The surface we want to cover is a helix near the start of the target chain, together with a neighboring helix and the loop that follows it. It belongs to the Antitoxin SocA-like Panacea domain-containing protein of Fusobacterium nucleatum, and our binder is an 87-residue miniprotein. All the structures here are computed models, so every effect on binding is a prediction rather than a measurement.

The target sequence: MIYNIFKRSVKNMEKILNVAEYIFKEYYRISGEYIDEMKLQKLLYFSQRESLAILNKPMFSENFEGWKYGPVSREVRTYFTPKDGITTNTEDIKSENKYIINNIILEYGSLAS

The starting binder: MSVVIDESMSIEELIEGLEKAYDELREIIEKGGPKEAEAAKKYVLIQLVIAVNRYEKLEEKGLSEEEERRFFKAFDRVYMAIFGLED

Backbone model:
């Protein structure tokens, strides 16, 4: 049944804060620098766009605000701090999503905010 | 696209929201350009994800067979429009 297949896919989606924390840590590992919030928000947006393009599914279900002026998640803004990352509990993300995100960091991580 | 599915909806609101999302998506697919149609499909896909999460919480409290049937009908229509599976 289509519903059960889709529901299983939804249950497997990431929470945006877990993705944000992964980007924060992985950006530091790759670049040696702490990511600022503006760049974090852009890399979240690009990760979601890439998941939609490659997998035909969202990586996470949370919406961005100000889509026309630049994508901002208020939840990420609330919990993100410089040098400490996401300040609430987060969980590890799935390897397939790590692959997508790592490519986004490598391709877009040097872009100005 | 104006429809926003949210976590506070009743089962009636959820069904009606999906029906509205279908109507708006069909209008854009039929009269919009390819870029507008693809953007609308991606937007409605996110709404459909939220709808599944909300339906599951409502179903935990118990739904009638008629409410479930109506939801799955609305769900199937939206899903098929997104993925181009309609006749």
């Amino acid at each position: 049944m289509i519903y059960n297949i889709f529901k299983r896919s939804v249950k497997n989606m990431e929470k945006i804060l877990n993705v944000a924390e992964y980007i924060f840590k992985e950006y530091y590992r790759i670049s040696g620098e702490y990511i600022d919030e503006m760049k974090l928000q852009k890399l979240l947006y690009f990760s979601q766009r890439e998941s939609l393009a490659i997998l035909n599914k969202p990586m996470f279900s949370e919406n961005f605000e100000g889509w026309k002026y630049g994508p901002v998640s208020r939840e990420v803004r609330t919990y993100f701090t410089p040098k400490d990352g996401i300040t609430t509990n987060t969980e590890d993300i799935k390897s397939e999503n790590k692959y997508i995100i790592n490519n986004i960091i490598l391709e877009y991580g040097s872009l100005a905010s | 696209m104006s429809v926003v599915i949210d976590e506070s909806m009743s089962i009636e609101e959820l069904i009606e929201g999906l029906e509205k999302a279908y109507d708006e998506l069909r209008e854009i697919i039929e009269k919009g350009g390819p870029k507008e149609a693809e953007a609308a499909k991606k937007y409605v896909l996110i709404q459909l994800v939220i709808a599944v999460n909300r339906y599951e919480k409502l179903e935990e409290k118990g739904l009638s067979e008629e409410e479930e049937r109506r939801f799955f009908k609305a769900f199937d229509r939206v899903y098929m429009a997104i993925f181009g599976l309609e006749d």

At the outset, the binder's second and third helices lie against target I2, Y3, F6, K7 and V10, and the second also reaches the target loop at P58 and S61. We compare each mutant with the reference, meaning the best design so far.

## Mutant 1: F83→L

We begin in the binder's third helix with F83→L, which is predicted to bind more weakly. The phenylalanine has no consistent contact with the target, yet with leucine the binder cannot be placed reliably. The contacts do not explain this, and the starting design remains the reference.

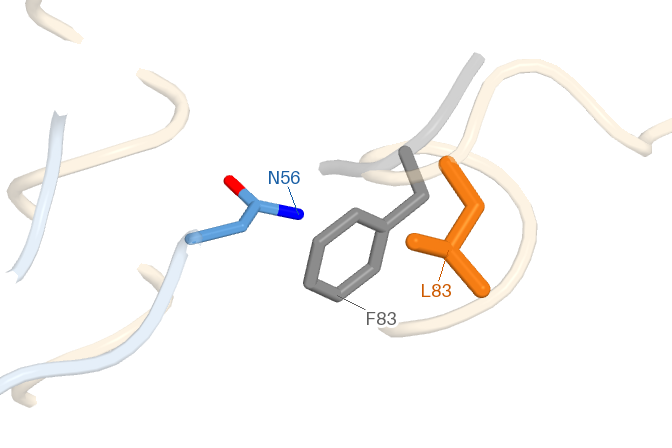
F83→L with target N56, showing the old side chain in gray, the new one in orange and the target in blue. Dashes in these pictures mark polar contacts in a single prediction; the text follows the consensus of the predictions, so the two can differ.

## Mutant 2: I46→L

I46→L, in the second helix, comes out ahead in the prediction. Isoleucine only grazes target Q48, P58 and N63, whereas leucine settles against P58. The two side chains are the same size, so moving the branch away from the backbone probably gives a better fit to the proline ring. We carry L46 forward in the new reference.

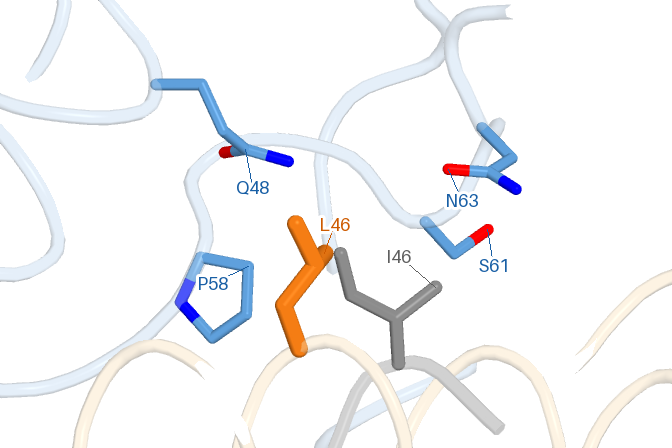
I46→L with target Q48, P58, S61 and N63.

## Mutant 3: L45→R

Next door, L45→R is expected to be a much weaker binder. Leucine lies against target F6 and P58, and with arginine no dependable arrangement of the complex emerges. The likely problem is a charge placed between two nonpolar rings, which offer little to replace the water it gives up.

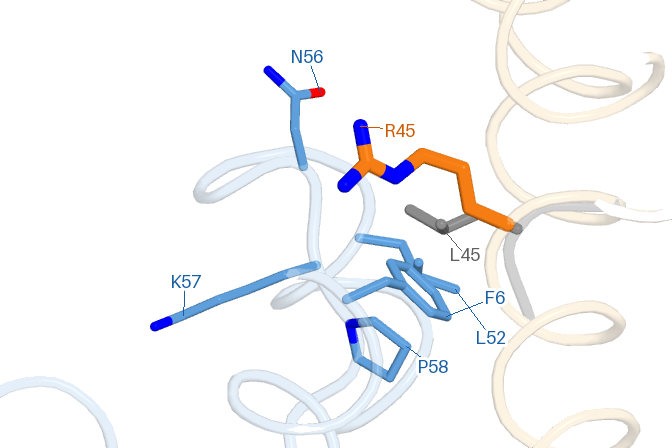
L45→R, laid onto the reference's pose, with target F6, L52, N56, K57 and P58.

## Mutant 4: Y79→M

In the third helix, Y79→M is strongly disfavored by the calculation. Methionine touches target I2 and F6 just as tyrosine does, although binder L45 loses its contact with target P58. Keeping the same partners need not mean keeping the same fit: a flexible chain may support this patch less well than a broad, rigid ring.

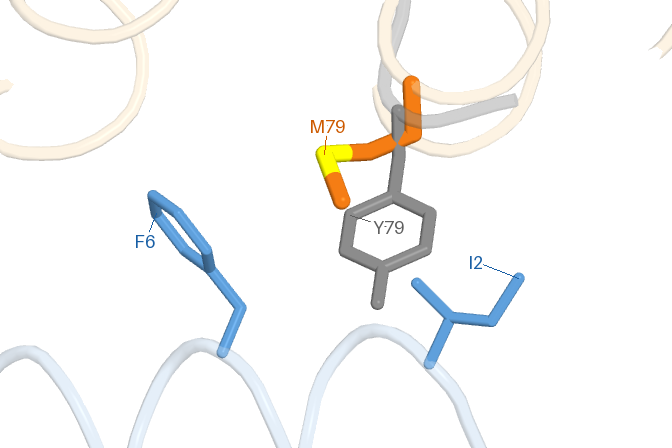
Y79→M with target I2 and F6.

## Mutant 5: E56→T

E56→T, toward the end of the second helix, is predicted to impair binding. Glutamate accepts a hydrogen bond from target Y3 and lies along target K7, forming a salt bridge with it. Threonine hardly reaches either residue. It is polar, but apparently lacks the length and charge for this job, so we keep E56.

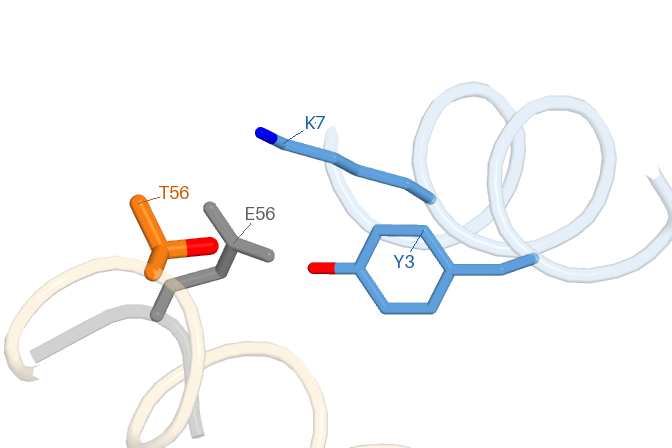
E56→T with target Y3 and K7.

## Mutant 6: V49→W

With V49→W, the design comes out far behind in the prediction. This second-helix valine sits at the center of the interface, surrounded by target F6, V10, M13, P58 and S61. With tryptophan, the binder's position becomes uncertain. Presumably a space that fits valine has no room for a double ring.

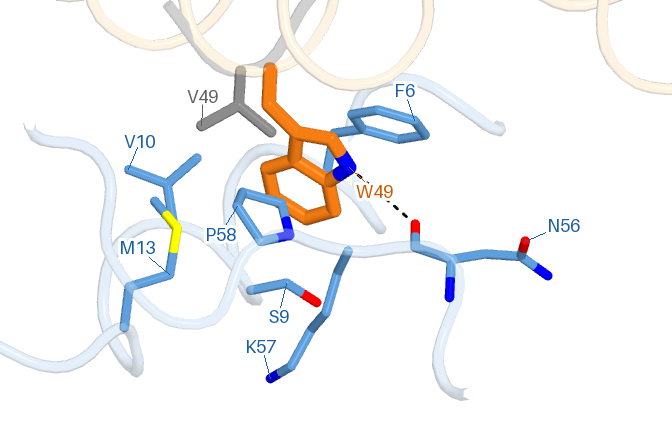
V49→W with target F6, S9, V10, M13, N56, K57 and P58.

## Mutant 7: L45→Y

Back at binder position 45, L45→Y is predicted to bind more weakly. Tyrosine keeps leucine's contacts with target F6 and P58 and adds target K57, so touching more of the target is no guarantee of a gain. Together with the arginine result, this suggests that the site prefers a compact, fully nonpolar side chain.

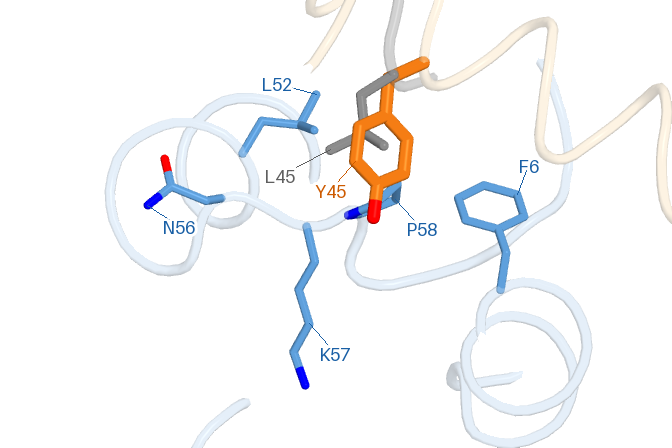
L45→Y with target F6, L52, N56, K57 and P58.

## Mutant 8: F75→R

F75→R, in the third helix, is predicted to impair binding severely. Phenylalanine nestles among target I2, Y3 and F6, while the arginine mutant finds no convincing placement. We can infer that this largely hydrophobic patch copes poorly with losing an aromatic partner and receiving a charge.

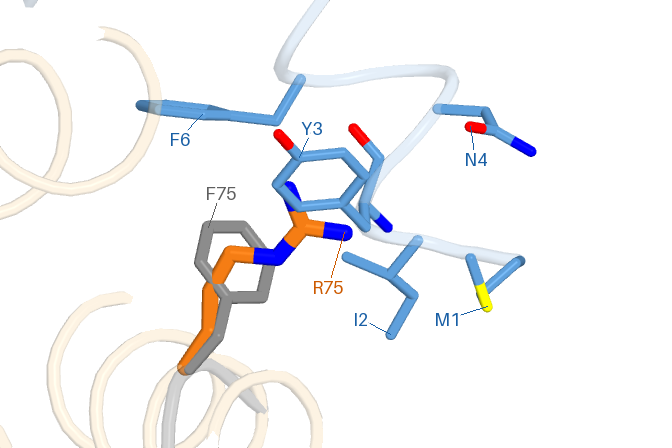
F75→R, laid onto the reference's pose, with target M1, I2, Y3, N4 and F6.

## Mutant 9: I50→Y

I50→Y, in the second helix, is predicted to bind much more tightly. Both side chains rest against target N63. Elsewhere, binder L45 loses contact with target P58, binder F75 loses target I2, and binder N53 gives up a hydrogen bond to target S61, though it has one to that residue's backbone in the new model.

These contacts do not account for so large a gain. One possibility is that the flat ring covers the asparagine's amide better. Y50 joins L46 in the new reference.

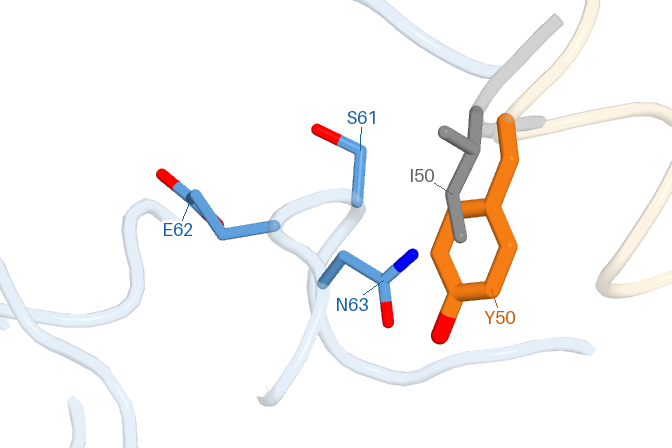
I50→Y with target S61, E62 and N63.

## Mutant 10: F75→I

The calculation disfavors F75→I. In the current reference, phenylalanine touches target Y3 and F6, but isoleucine reaches only Y3. Binder E56 also loses its hydrogen bond to Y3, while gaining a salt bridge with target K11, and binder D76 and M80 now meet target I2. Those additions do not appear to compensate. Hydrophobicity alone seems insufficient at position 75, where the ring's reach and shape probably matter too.

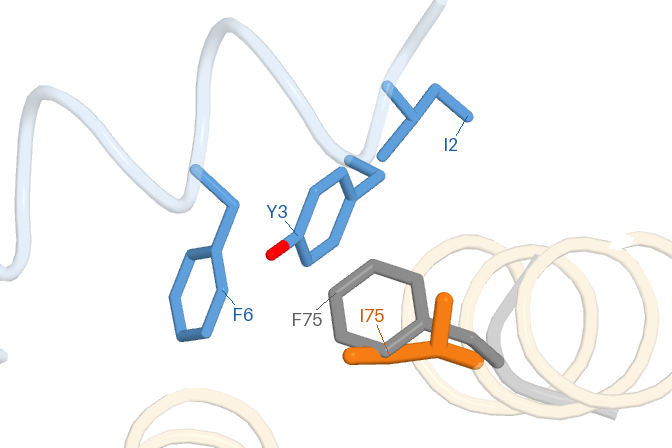
F75→I with target I2, Y3 and F6.

## Mutant 11: E38→R

Early in the second helix, E38→R leaves predicted binding essentially unchanged. Glutamate only brushes target N56, and arginine makes no lasting contact. This position is probably too peripheral for even a charge reversal to matter, and the reference keeps E38.

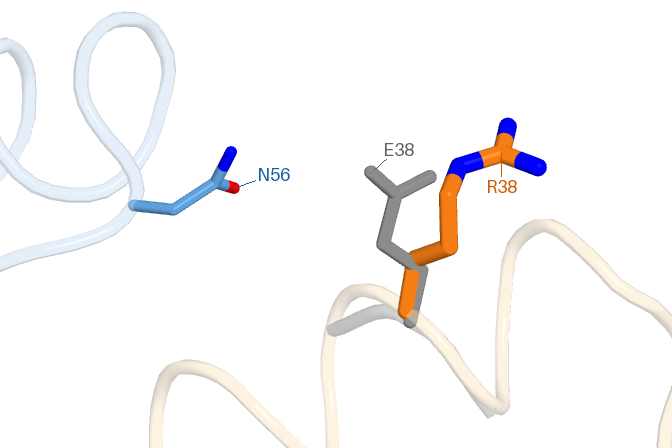
E38→R with target N56.

## Mutant 12: L46→F

L46→F is expected to be a far weaker binder. Leucine rests on target P58, and phenylalanine extends that contact to target Q48 and L52. The added contacts do not explain the loss, but the ring may be too bulky to sit comfortably. Since leucine also beats isoleucine here, both size and shape seem to count.

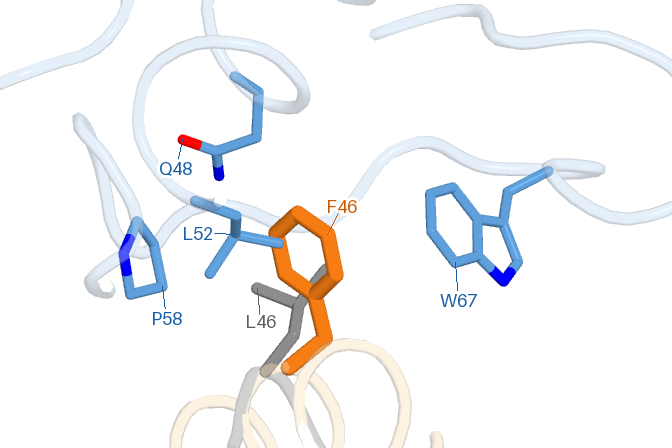
L46→F with target Q48, L52, P58 and W67.

## Mutant 13: L48→I

L48→I comes out about level in the prediction. Either side chain leans from the second helix onto target F6. Branching seems to matter less here than at binder position 46, and with nothing gained, we keep L48.

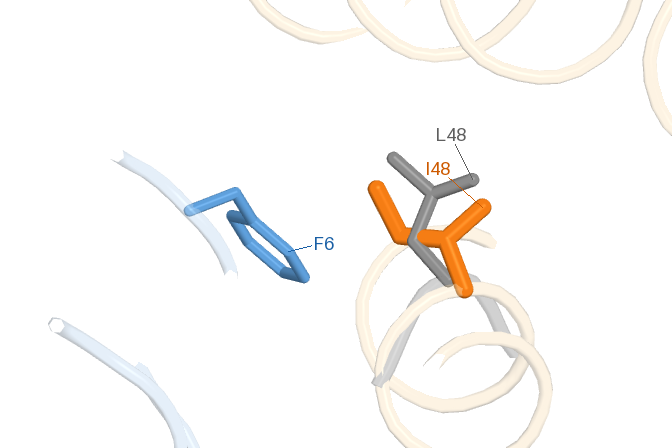
L48→I with target F6.

## Mutant 14: E56→V

E56→V falls behind the reference in the prediction. Valine only skims target Y3 and K7, and can form neither glutamate's hydrogen bond nor its salt bridge. Binder D76 gains a contact with target I2, apparently too little to compensate. As with threonine, a short, uncharged side chain seems a poor substitute.

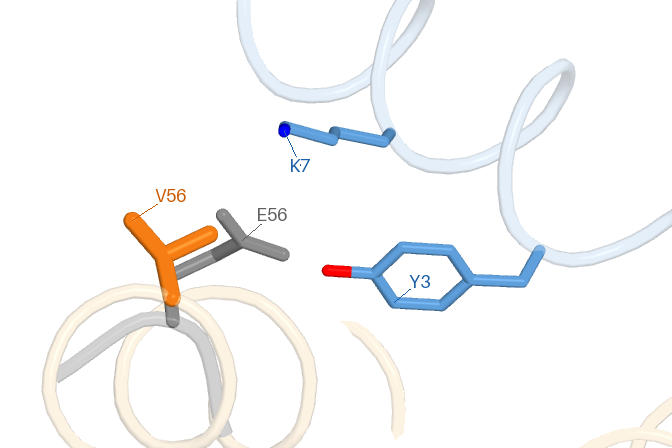
E56→V with target Y3 and K7.

## Mutant 15: Y50→Q

Y50→Q is predicted to bind more weakly. Glutamine stays against target N63 and makes a hydrogen bond to the backbone of target S61, but binder N53 loses its own bond to that backbone. Binder L45 and L46 pick up target P58 and L52, respectively. The new hydrogen bond thus looks like a trade, and tyrosine's lead over both glutamine and isoleucine suggests that its ring is valuable.

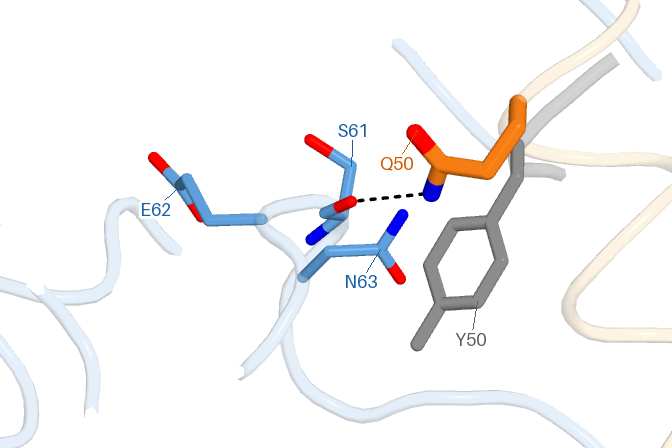
Y50→Q with target S61, E62 and N63.

## Mutant 16: E56→K

E56→K is heavily disfavored by the calculation. Where glutamate bonds with target Y3 and K7, lysine leaves us without a trustworthy model of the complex. It would put a positive charge beside K7, and repulsion could explain why reversing the charge costs more than removing it with threonine or valine.

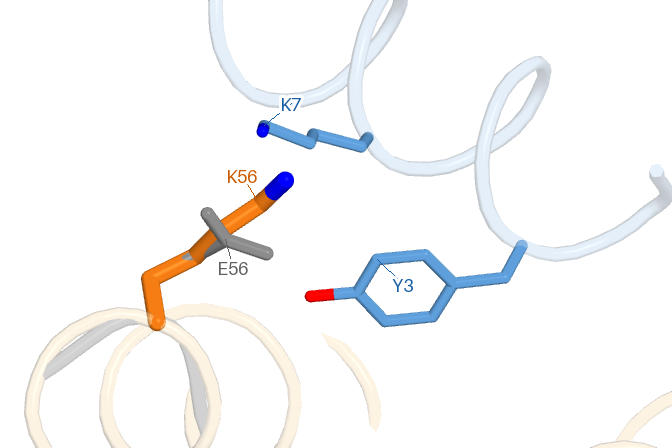
E56→K, laid onto the reference's pose, with target Y3 and K7.

## What this target wants

The best design overall is I46→L/I50→Y, which is predicted to bind much more tightly than the starting binder.

Its sequence: MSVVIDESMSIEELIEGLEKAYDELREIIEKGGPKEAEAAKKYVLLQLVYAVNRYEKLEEKGLSEEEERRFFKAFDRVYMAIFGLED

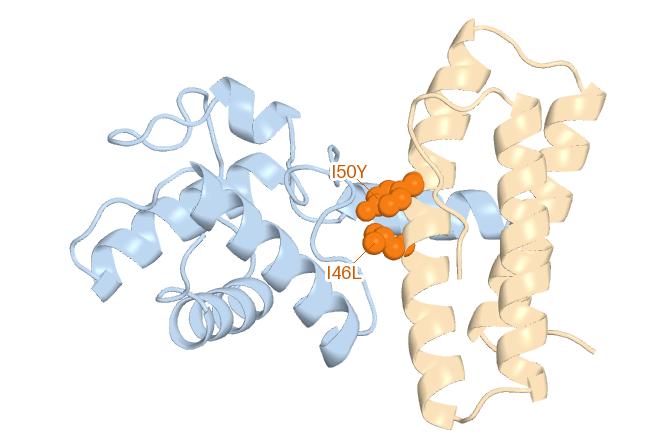
The whole final complex, with the target in pale blue, the binder in pale orange and the side chains of I46→L/I50→Y as orange spheres.

The predictions favor a closely fitted hydrophobic face against the target's first helix. On the binder, that means a small V49 at the center, leucine at 45, leucine or isoleucine at 48, and the aromatic rings of F75 and Y79 over target I2, Y3 and F6. Binder V52, Y55, F71 and F72 complete this face in the model, though none has been varied.

Along the target loop, the calculation prefers binder L46 against P58 and binder Y50 against N63. Beside target Y3 and K7, it prefers binder E56, whose length and negative charge suit both partners.

The predictions argue against arginine at binder positions 45 and 75, bulky rings at 45, 46 and 49, giving up the rings at 50, 75 and 79, and a short or positive side chain at 56. They also favor keeping binder F83, even though it has no steady contact with the target.